Target sequence, a DUF7683 domain-containing protein from Bacteroidota (possibly a single domain of it): METEVQRLISWFDKETDSLISEYNIEVLISLDELKTIFDPYPDDPLMYMVYDISPEIGVSLNKYFPFSFDFEKYSYQLDCFTAGT

Starting nanobody, numbered sequentially along the chain rather than by an antibody scheme: QVQLVESGGSLVQPGGSLRLSCAASGRTIYNYGMGWFRQAPGKEREFVAAISQGRGRTNYADSAKGRFTLSRDNTKNTVYLQMNSLKPDDTAVYYCAAFRPGLRYLTEEDVEYWGQGTQVTVSS

Backbone model:
Amino acid sequence: METEVQRLISWFDKETDSLISEYNIEVLISLDELKTIFDPYPDDPLMYMVYDISPEIGVSLNKYFPFSFDFEKYSYQLDCFTAGT
Amino acid sequence: QVQLVESGGSLVQPGGSLRLSCAASGRTIYNYGMGWFRQAPGKEREFVAAISQGRGRTNYADSAKGRFTLSRDNTKNTVYLQMNSLKPDDTAVYYCAAFRPGLRYLTEEDVEYWGQGTQVTVSS
Repeated sequence: METEVQRLISWFDKETDSLISEYNIEVLISLDELKTIFDPYPDDPLMYMVYDISPEIGVSLNKYFPFSFDFEKYSYQLDCFTAGT
Repeated sequence: QVQLVESGGSLVQPGGSLRLSCAASGRTIYNYGMGWFRQAPGKEREFVAAISQGRGRTNYADSAKGRFTLSRDNTKNTVYLQMNSLKPDDTAVYYCAAFRPGLRYLTEEDVEYWGQGTQVTVSS
């Protein structure tokens, strides 16, 4: 039984490492599509771990939904959190 | 498999400072929430501080806020707990913890790997 989760893009200020914001993408892209883009770790088949978003990955994500990346200012990561337990 | 080794526990006077280290091996700590718990004699183990996976978000127990600072060095695969303004009530064995992935709130039941503990004693 799979735990209900929410997947998000989180981004952080490169100079301060402070969290700037989160963007929930659960309804915008499926896990199967994410697996194609990120190539998950072998021991993380459900992509519960964190995955950095490089500029190349950002281009791939933009094929599924619009999002304004600014890799000069921010570091981006894909997060996965439990939805309510 | 992740192994966690704490160090830095010592005897200090009230008002003193200590920095605890937790070195991890087997897997990068970037993929785990990491934290510290402590257990005083005759008491249940309690949460002290944690940082979520990735770049992370820090969270502190009320007893630690303003005095303790958790930090992480991914290049050394190590987490630190800087403890300032120590009080006798801070006397405990401090345990490093790695949490299973995908958790927004980090509790003891979510810990996947524990260290062996390091003793901190605050006494005059």

The site combined target strands, which carried Phe12, Glu22, Val50 and a stretch from Ser75 to Thr82, with loops bearing Asp17, Asp43, Tyr48, Met49 and Asp52. It thus offered both acidic and hydrophobic side chains to the nanobody's three binding loops, CDR1, CDR2 and CDR3. All structures and outcomes here were computed, and no affinity was measured.

The first design changed glycine 54 to isoleucine in CDR2 and arginine 104 to glutamate in CDR3, and scoring suggested poorer binding than the start. No reliable pose emerged. Binder Arg104 had formed a salt bridge with target Glu22 and lain against target Phe81, so glutamate would have set like charges together. Isoleucine also added bulk where glycine had only grazed target Val50 and Gln77. Either could have been responsible.

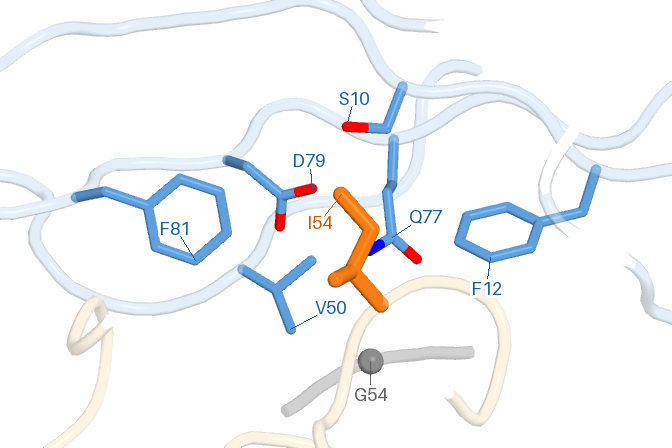
Glycine 54 to isoleucine, laid onto the earlier pose near target Val50 and Gln77, with the old side chain gray, the new one orange and target residues blue. Each close-up shows one of several predicted models, with close polar atoms joined by dashes; some don't hold up in repeat predictions, and the text doesn't count them.

Changing asparagine 31 to leucine in CDR1 and serine 52 to threonine in CDR2 made the predicted hold much tighter. Asparagine had rested on target Met49, while leucine reached both Met49 and Tyr41, a plausible fit between hydrophobic surfaces. Position 52 made no steady contact either way, though its share was not isolated. Binder Arg27 also gained contact with target Met49, and binder Gln53 lost a hydrogen bond to the backbone of target Tyr48. This became the best design so far.

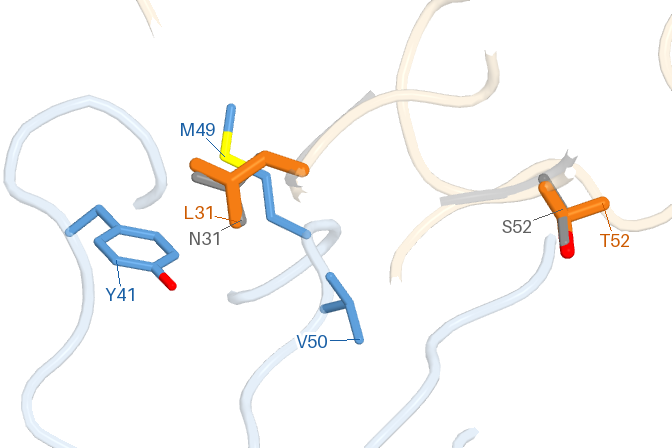
Asparagine 31 to leucine and serine 52 to threonine, with target Tyr41, Met49 and Val50.

According to the model, glutamine 53 to glycine in CDR2 with glycine 102 to methionine in CDR3 left binding about the same. Position 53 traded packing on target Val50 for a backbone hydrogen bond to target Gln77. Methionine kept the backbone bond to target Thr82 and added packing on Tyr48, Cys80 and Thr82. Binder Arg27 and Tyr30 lost hydrophobic contacts, perhaps offsetting the gains. Neither mutation was kept.

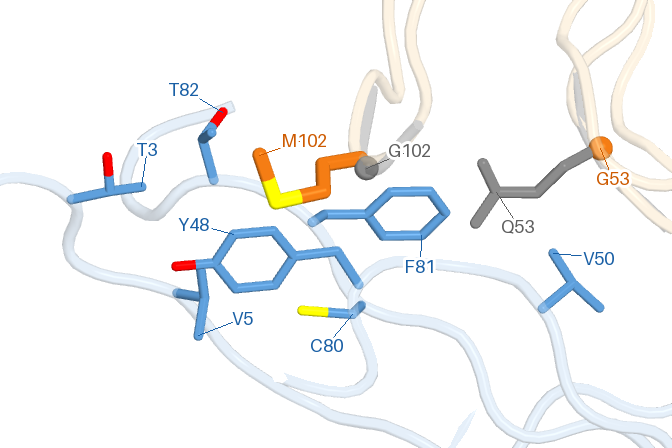
Glycine 102 to methionine and glutamine 53 to glycine, with target Tyr48, Val50, Cys80 and Thr82.

For the binder carrying glycine 56 to asparagine in CDR2 and tyrosine 105 to glutamate in CDR3, predicted association was strongly disfavored relative to the best design so far. It had no dependable pose. Gly56 had only brushed target Phe12 and Gln77, but may have allowed a backbone shape the loop needed. Glutamate replaced a ring resting on target Thr85 and brought negative charge toward an acidic site.

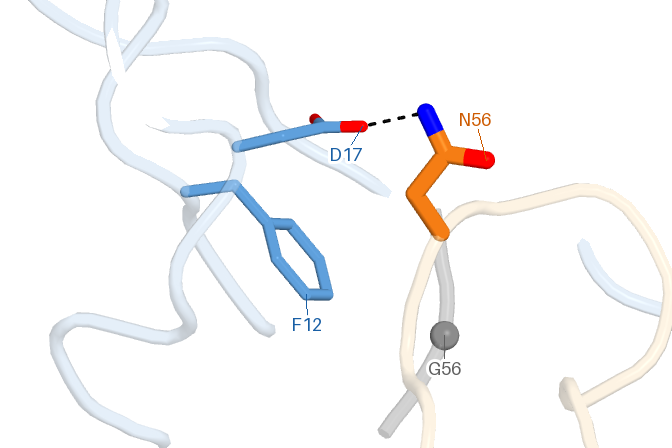
Glycine 56 to asparagine, with target Phe12 and Asp17.

Predicted affinity for the variant with glycine 54 to isoleucine and arginine 57 to lysine, both in CDR2, fell sharply. The model could not place it reliably. Binder Arg57 had bridged target Glu22 and Asp79, hydrogen bonded to Ser10 and packed on Leu19 and Phe81. Lysine keeps the charge but lacks the broad, flat group that serves several partners at once. Crowding at 54 remained an equally possible cause.

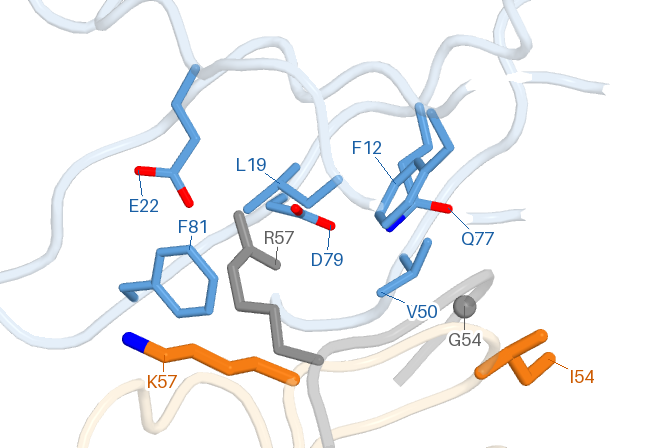
Arginine 57 to lysine and glycine 54 to isoleucine, with target Glu22, Val50, Gln77 and Asp79.

Scoring glutamine 53 to glycine with tyrosine 105 to tryptophan suggested poorer binding. Glycine only skimmed target Val50 and Gln77, and tryptophan found no steady partner where tyrosine had touched target Thr85. Binder Arg27 and Tyr30 again lost their packing on target Met49 and Val50, which a new contact between binder Leu103 and target Thr82 apparently did not repay.

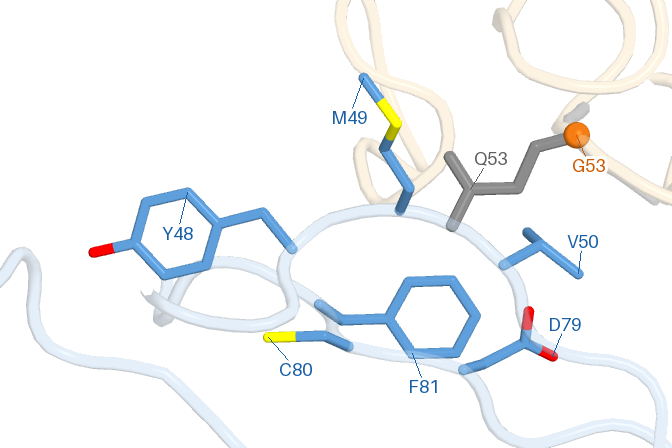
Glutamine 53 to glycine, with target Tyr48, Met49 and Val50.

Changing tyrosine 30 to isoleucine and leucine 31 to alanine, both in CDR1, made the predicted hold much looser. No convincing pose remained. Tyr30 had lain on target Val50 and Asp52 and hydrogen bonded to the latter, which an isoleucine side chain cannot do. Alanine was probably too short to cover target Tyr41 and Met49 as leucine had.

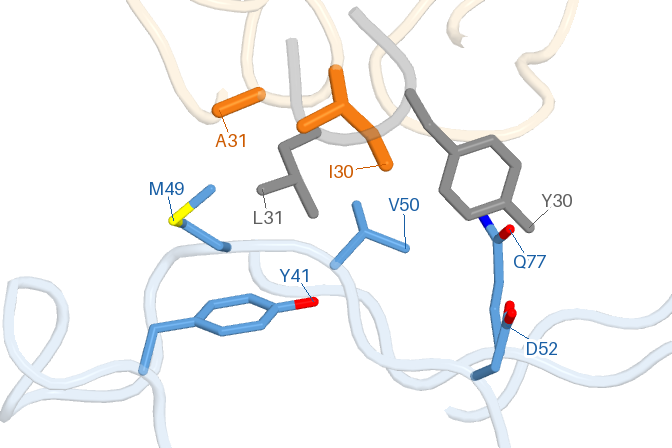
Tyrosine 30 to isoleucine and leucine 31 to alanine, with target Tyr41, Met49, Val50 and Asp52.

According to the model, tyrosine 30 to methionine with glycine 102 to proline decreased binding. Methionine made only glancing contact with target Val50 and lost the bond to Asp52. Proline kept the backbone bond to target Thr82 and added packing on Tyr48, Cys80 and Phe81, so the missing tyrosine seemed the likelier cost.

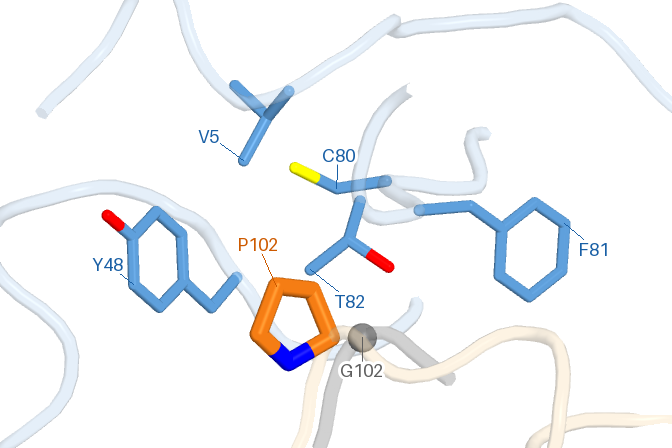
Glycine 102 to proline, with target Tyr48, Cys80, Phe81 and Thr82.

For the binder carrying leucine 31 to asparagine, arginine 55 to histidine, glycine 102 to leucine and leucine 103 to serine, predicted association was favored over the best design so far. Leu102 spread across target Val5, Tyr48, Cys80, Phe81 and Thr82, covering a largely hydrophobic patch that glycine could not. Ser103, like its predecessor, hardly touched the target. In CDR2, His55 gave up arginine's salt bridge to target Asp17 but lay against Phe12 and Ser75. Asn31 exchanged contact with target Tyr41 for a hydrogen bond to the Val50 backbone.

Elsewhere, binder Gln53 gained bonds to target Gln77 and Asp79, while binder Arg27 lost its salt bridge to target Asp43. No single mutation could be credited, and all four were carried forward.

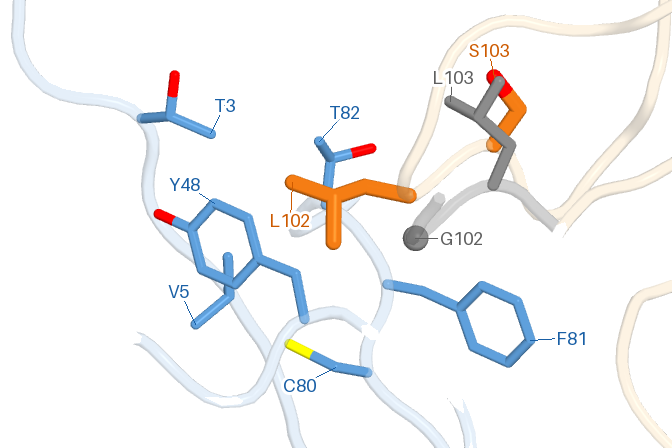
Glycine 102 to leucine and leucine 103 to serine, with target Val5, Tyr48, Cys80, Phe81 and Thr82.

Predicted affinity dropped steeply for glycine 54 to aspartate with glycine 56 to tyrosine. The pose became uncertain. Both glycines had sat lightly on the target, 54 by Val50 and Gln77 and 56 by Phe12 and Asp17. Their replacements may have crowded the interface or strained the loop, and aspartate added another acid near an acidic surface.

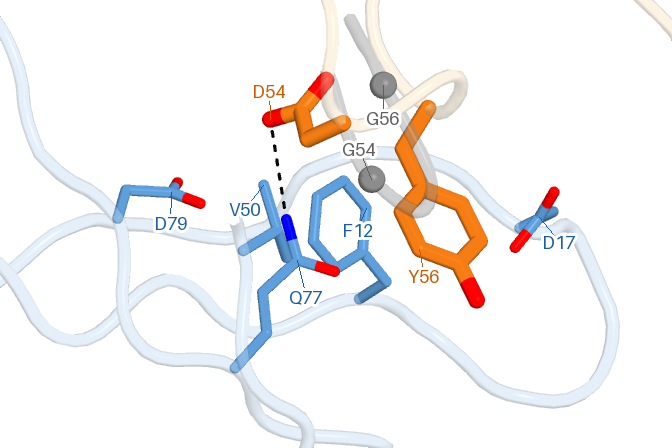
Glycine 54 to aspartate and glycine 56 to tyrosine, with target Phe12, Asp17, Val50 and Gln77.

Scoring histidine 55 to phenylalanine with leucine 102 to tryptophan suggested much poorer binding. Phenylalanine touched more of the target, adding Asp52, Tyr76 and Gln77. Tryptophan, perhaps too bulky for its patch, kept target Tyr48 and Thr82 but lost Val5, Cys80 and Phe81. Binder Asn31 and Gln53 each lost a hydrogen bond, although binder Arg27 regained its salt bridge.

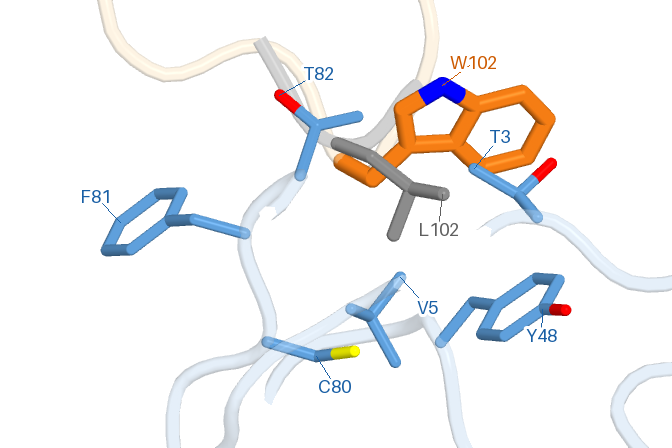
Leucine 102 to tryptophan, with target Val5, Tyr48, Cys80, Phe81 and Thr82.

With histidine 55 to glycine and leucine 102 to proline, the predicted hold was far looser. The model settled on no trustworthy pose. Glycine removed the ring that had rested on target Phe12 and Ser75, and proline offered less reach than leucine. Since an earlier design had stayed in place with Pro102, the loss at 55 or the combination was the more likely cause.

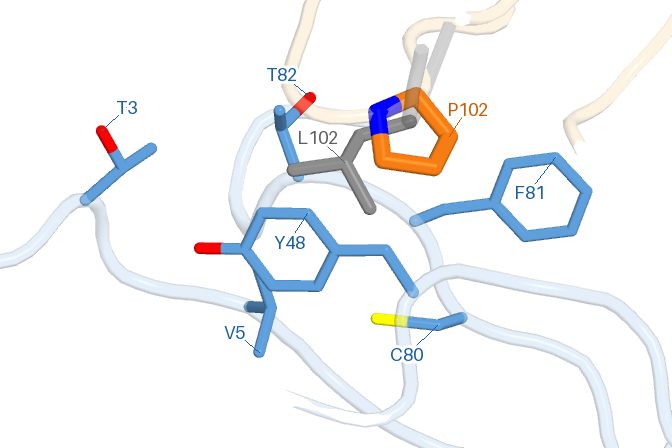
Leucine 102 to proline, with target Tyr48, Cys80, Phe81 and Thr82.

According to the model, asparagine 31 to leucine with glycine 54 to leucine greatly decreased binding. Leu54 pressed on target Val50, Asp52 and Gln77, and the pose shifted. Binder Tyr30 lost its hold on target Val50 and Asp52, and Leu31 touched only target Met49. Binder Arg57 gained polar contacts, but the larger residue at 54 appeared to have displaced its neighbors.

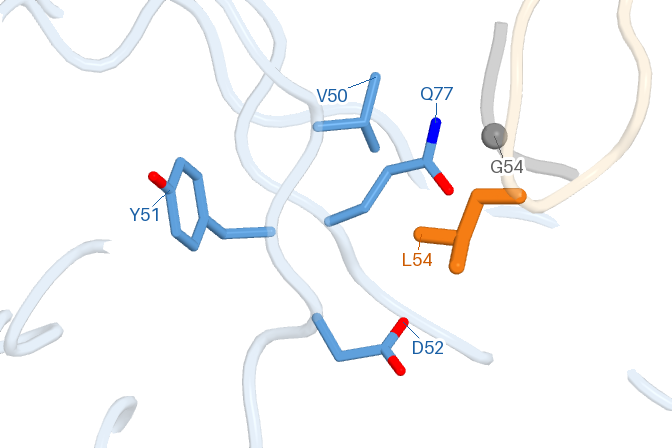
Glycine 54 to leucine, with target Val50, Asp52 and Gln77.

For the binder carrying asparagine 31 to leucine and glutamine 53 to glycine, predicted association was strongly favored over the best design so far. The pose moved here too. Leu31 covered target Tyr41 and Met49 and formed a backbone-to-backbone bond with Val50. Gly53 shed glutamine's side-chain contacts but kept its backbone bond to target Gln77. Binder Arg27 recovered its salt bridge to target Asp43, while binder Leu102 stopped packing on target Tyr48 and Cys80. Neither mutation had always accompanied a gain, so their value probably depended on the surrounding loops. Both were kept.

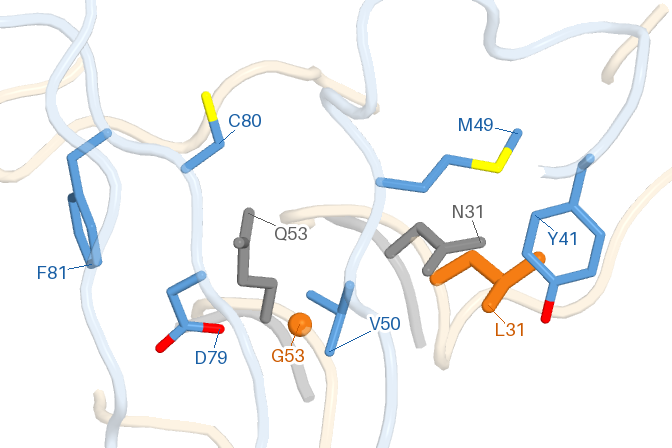
Glutamine 53 to glycine and asparagine 31 to leucine, with target Tyr41, Met49, Val50 and Asp79.

Predicted affinity went up for leucine 102 to methionine with serine 103 to glutamine. Methionine retained backbone bonds to target Cys80 and Thr82 and packed on Cys80 and Phe81, where leucine had packed on Asp79 and Phe81. Its flexible chain may have suited the shifted pose. Glutamine, longer than serine, reached target Thr82 with a hydrogen bond. This became the best design so far.

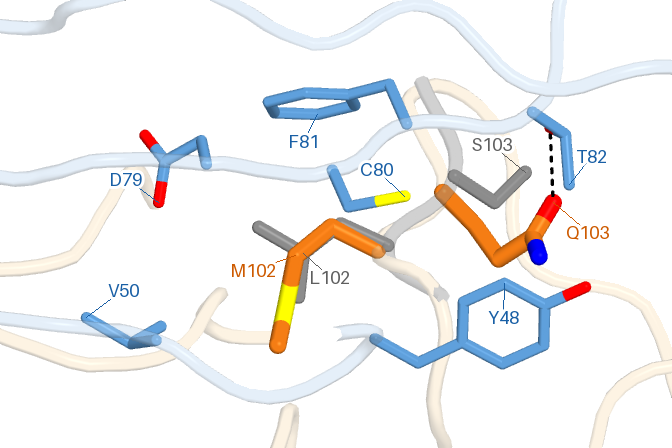
Leucine 102 to methionine and serine 103 to glutamine, with target Asp79, Cys80, Phe81 and Thr82.

Scoring arginine 27 to lysine, leucine 31 to arginine, arginine 57 to lysine and tyrosine 105 to aspartate together suggested much poorer binding. Lys27 kept the salt bridge to target Asp43, and Arg31 kept leucine's contacts while adding a hydrogen bond to target Tyr41. Position 105 had no steady partner before or after. Lys57, however, merely grazed target Leu19 and lost arginine's whole polar network, the clearest suspect among the four.

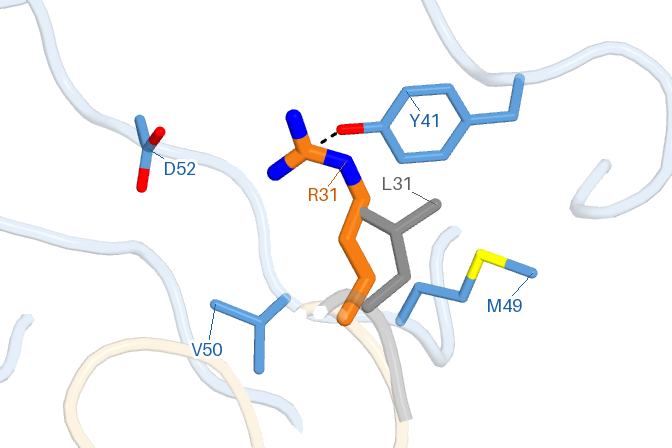
Leucine 31 to arginine, with target Tyr41, Met49 and Val50.

Changing arginine 100 to histidine and arginine 104 to glutamine, both in CDR3, loosened the predicted hold greatly. Arg100 had formed a salt bridge with target Asp44, bonded to the Asp43 backbone and packed on Tyr48 and Met49, and histidine kept none of this. Gln104 still lay on target Phe81 but could not form the salt bridge to Glu22. Binder Leu31 also lost its backbone bond. Removing two positive charges from this acidic site plausibly outweighed some added packing by binder Pro101 and Met102.

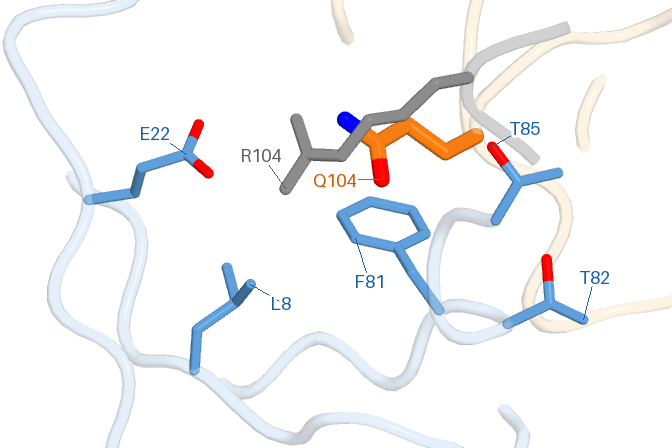
Arginine 104 to glutamine, with target Glu22 and Phe81.

The best design overall differed from the start by Leu31, Thr52, Gly53, His55, Met102 and Gln103. It was predicted to bind far better than the start, with a confidently modelled interface.

Its sequence: QVQLVESGGSLVQPGGSLRLSCAASGRTIYLYGMGWFRQAPGKEREFVAAITGGHGRTNYADSAKGRFTLSRDNTKNTVYLQMNSLKPDDTAVYYCAAFRPMQRYLTEEDVEYWGQGTQVTVSS

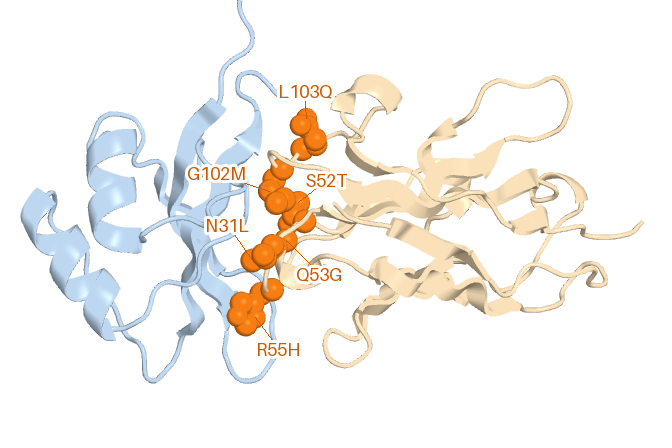
The final complex, with the target pale blue, the binder pale orange and the side chains that differ from the start as orange spheres.

The predictions favored a binder that met this target's acids with arginines: 57 for target Glu22 and Asp79, 100 for Asp44 and 104 for Glu22. At 27, lysine also reached target Asp43. They favored tyrosine at binder position 30 for target Asp52, leucine at 31 for Tyr41 and Met49, and histidine at 55 against Phe12 and Ser75. At 102 they favored a medium-sized hydrophobic residue by target Cys80 and Phe81, with its backbone bonded to the strand and Gln103 reaching target Thr82. Glycine at 53 fitted the final pose, though not every earlier setting.

The predictions went against replacing binder Gly54 or Gly56, lysine at 57, tryptophan at 102 and acidic residues at 104 or 105. Every mutation was tested alongside others, so these preferences remain inferences from combinations.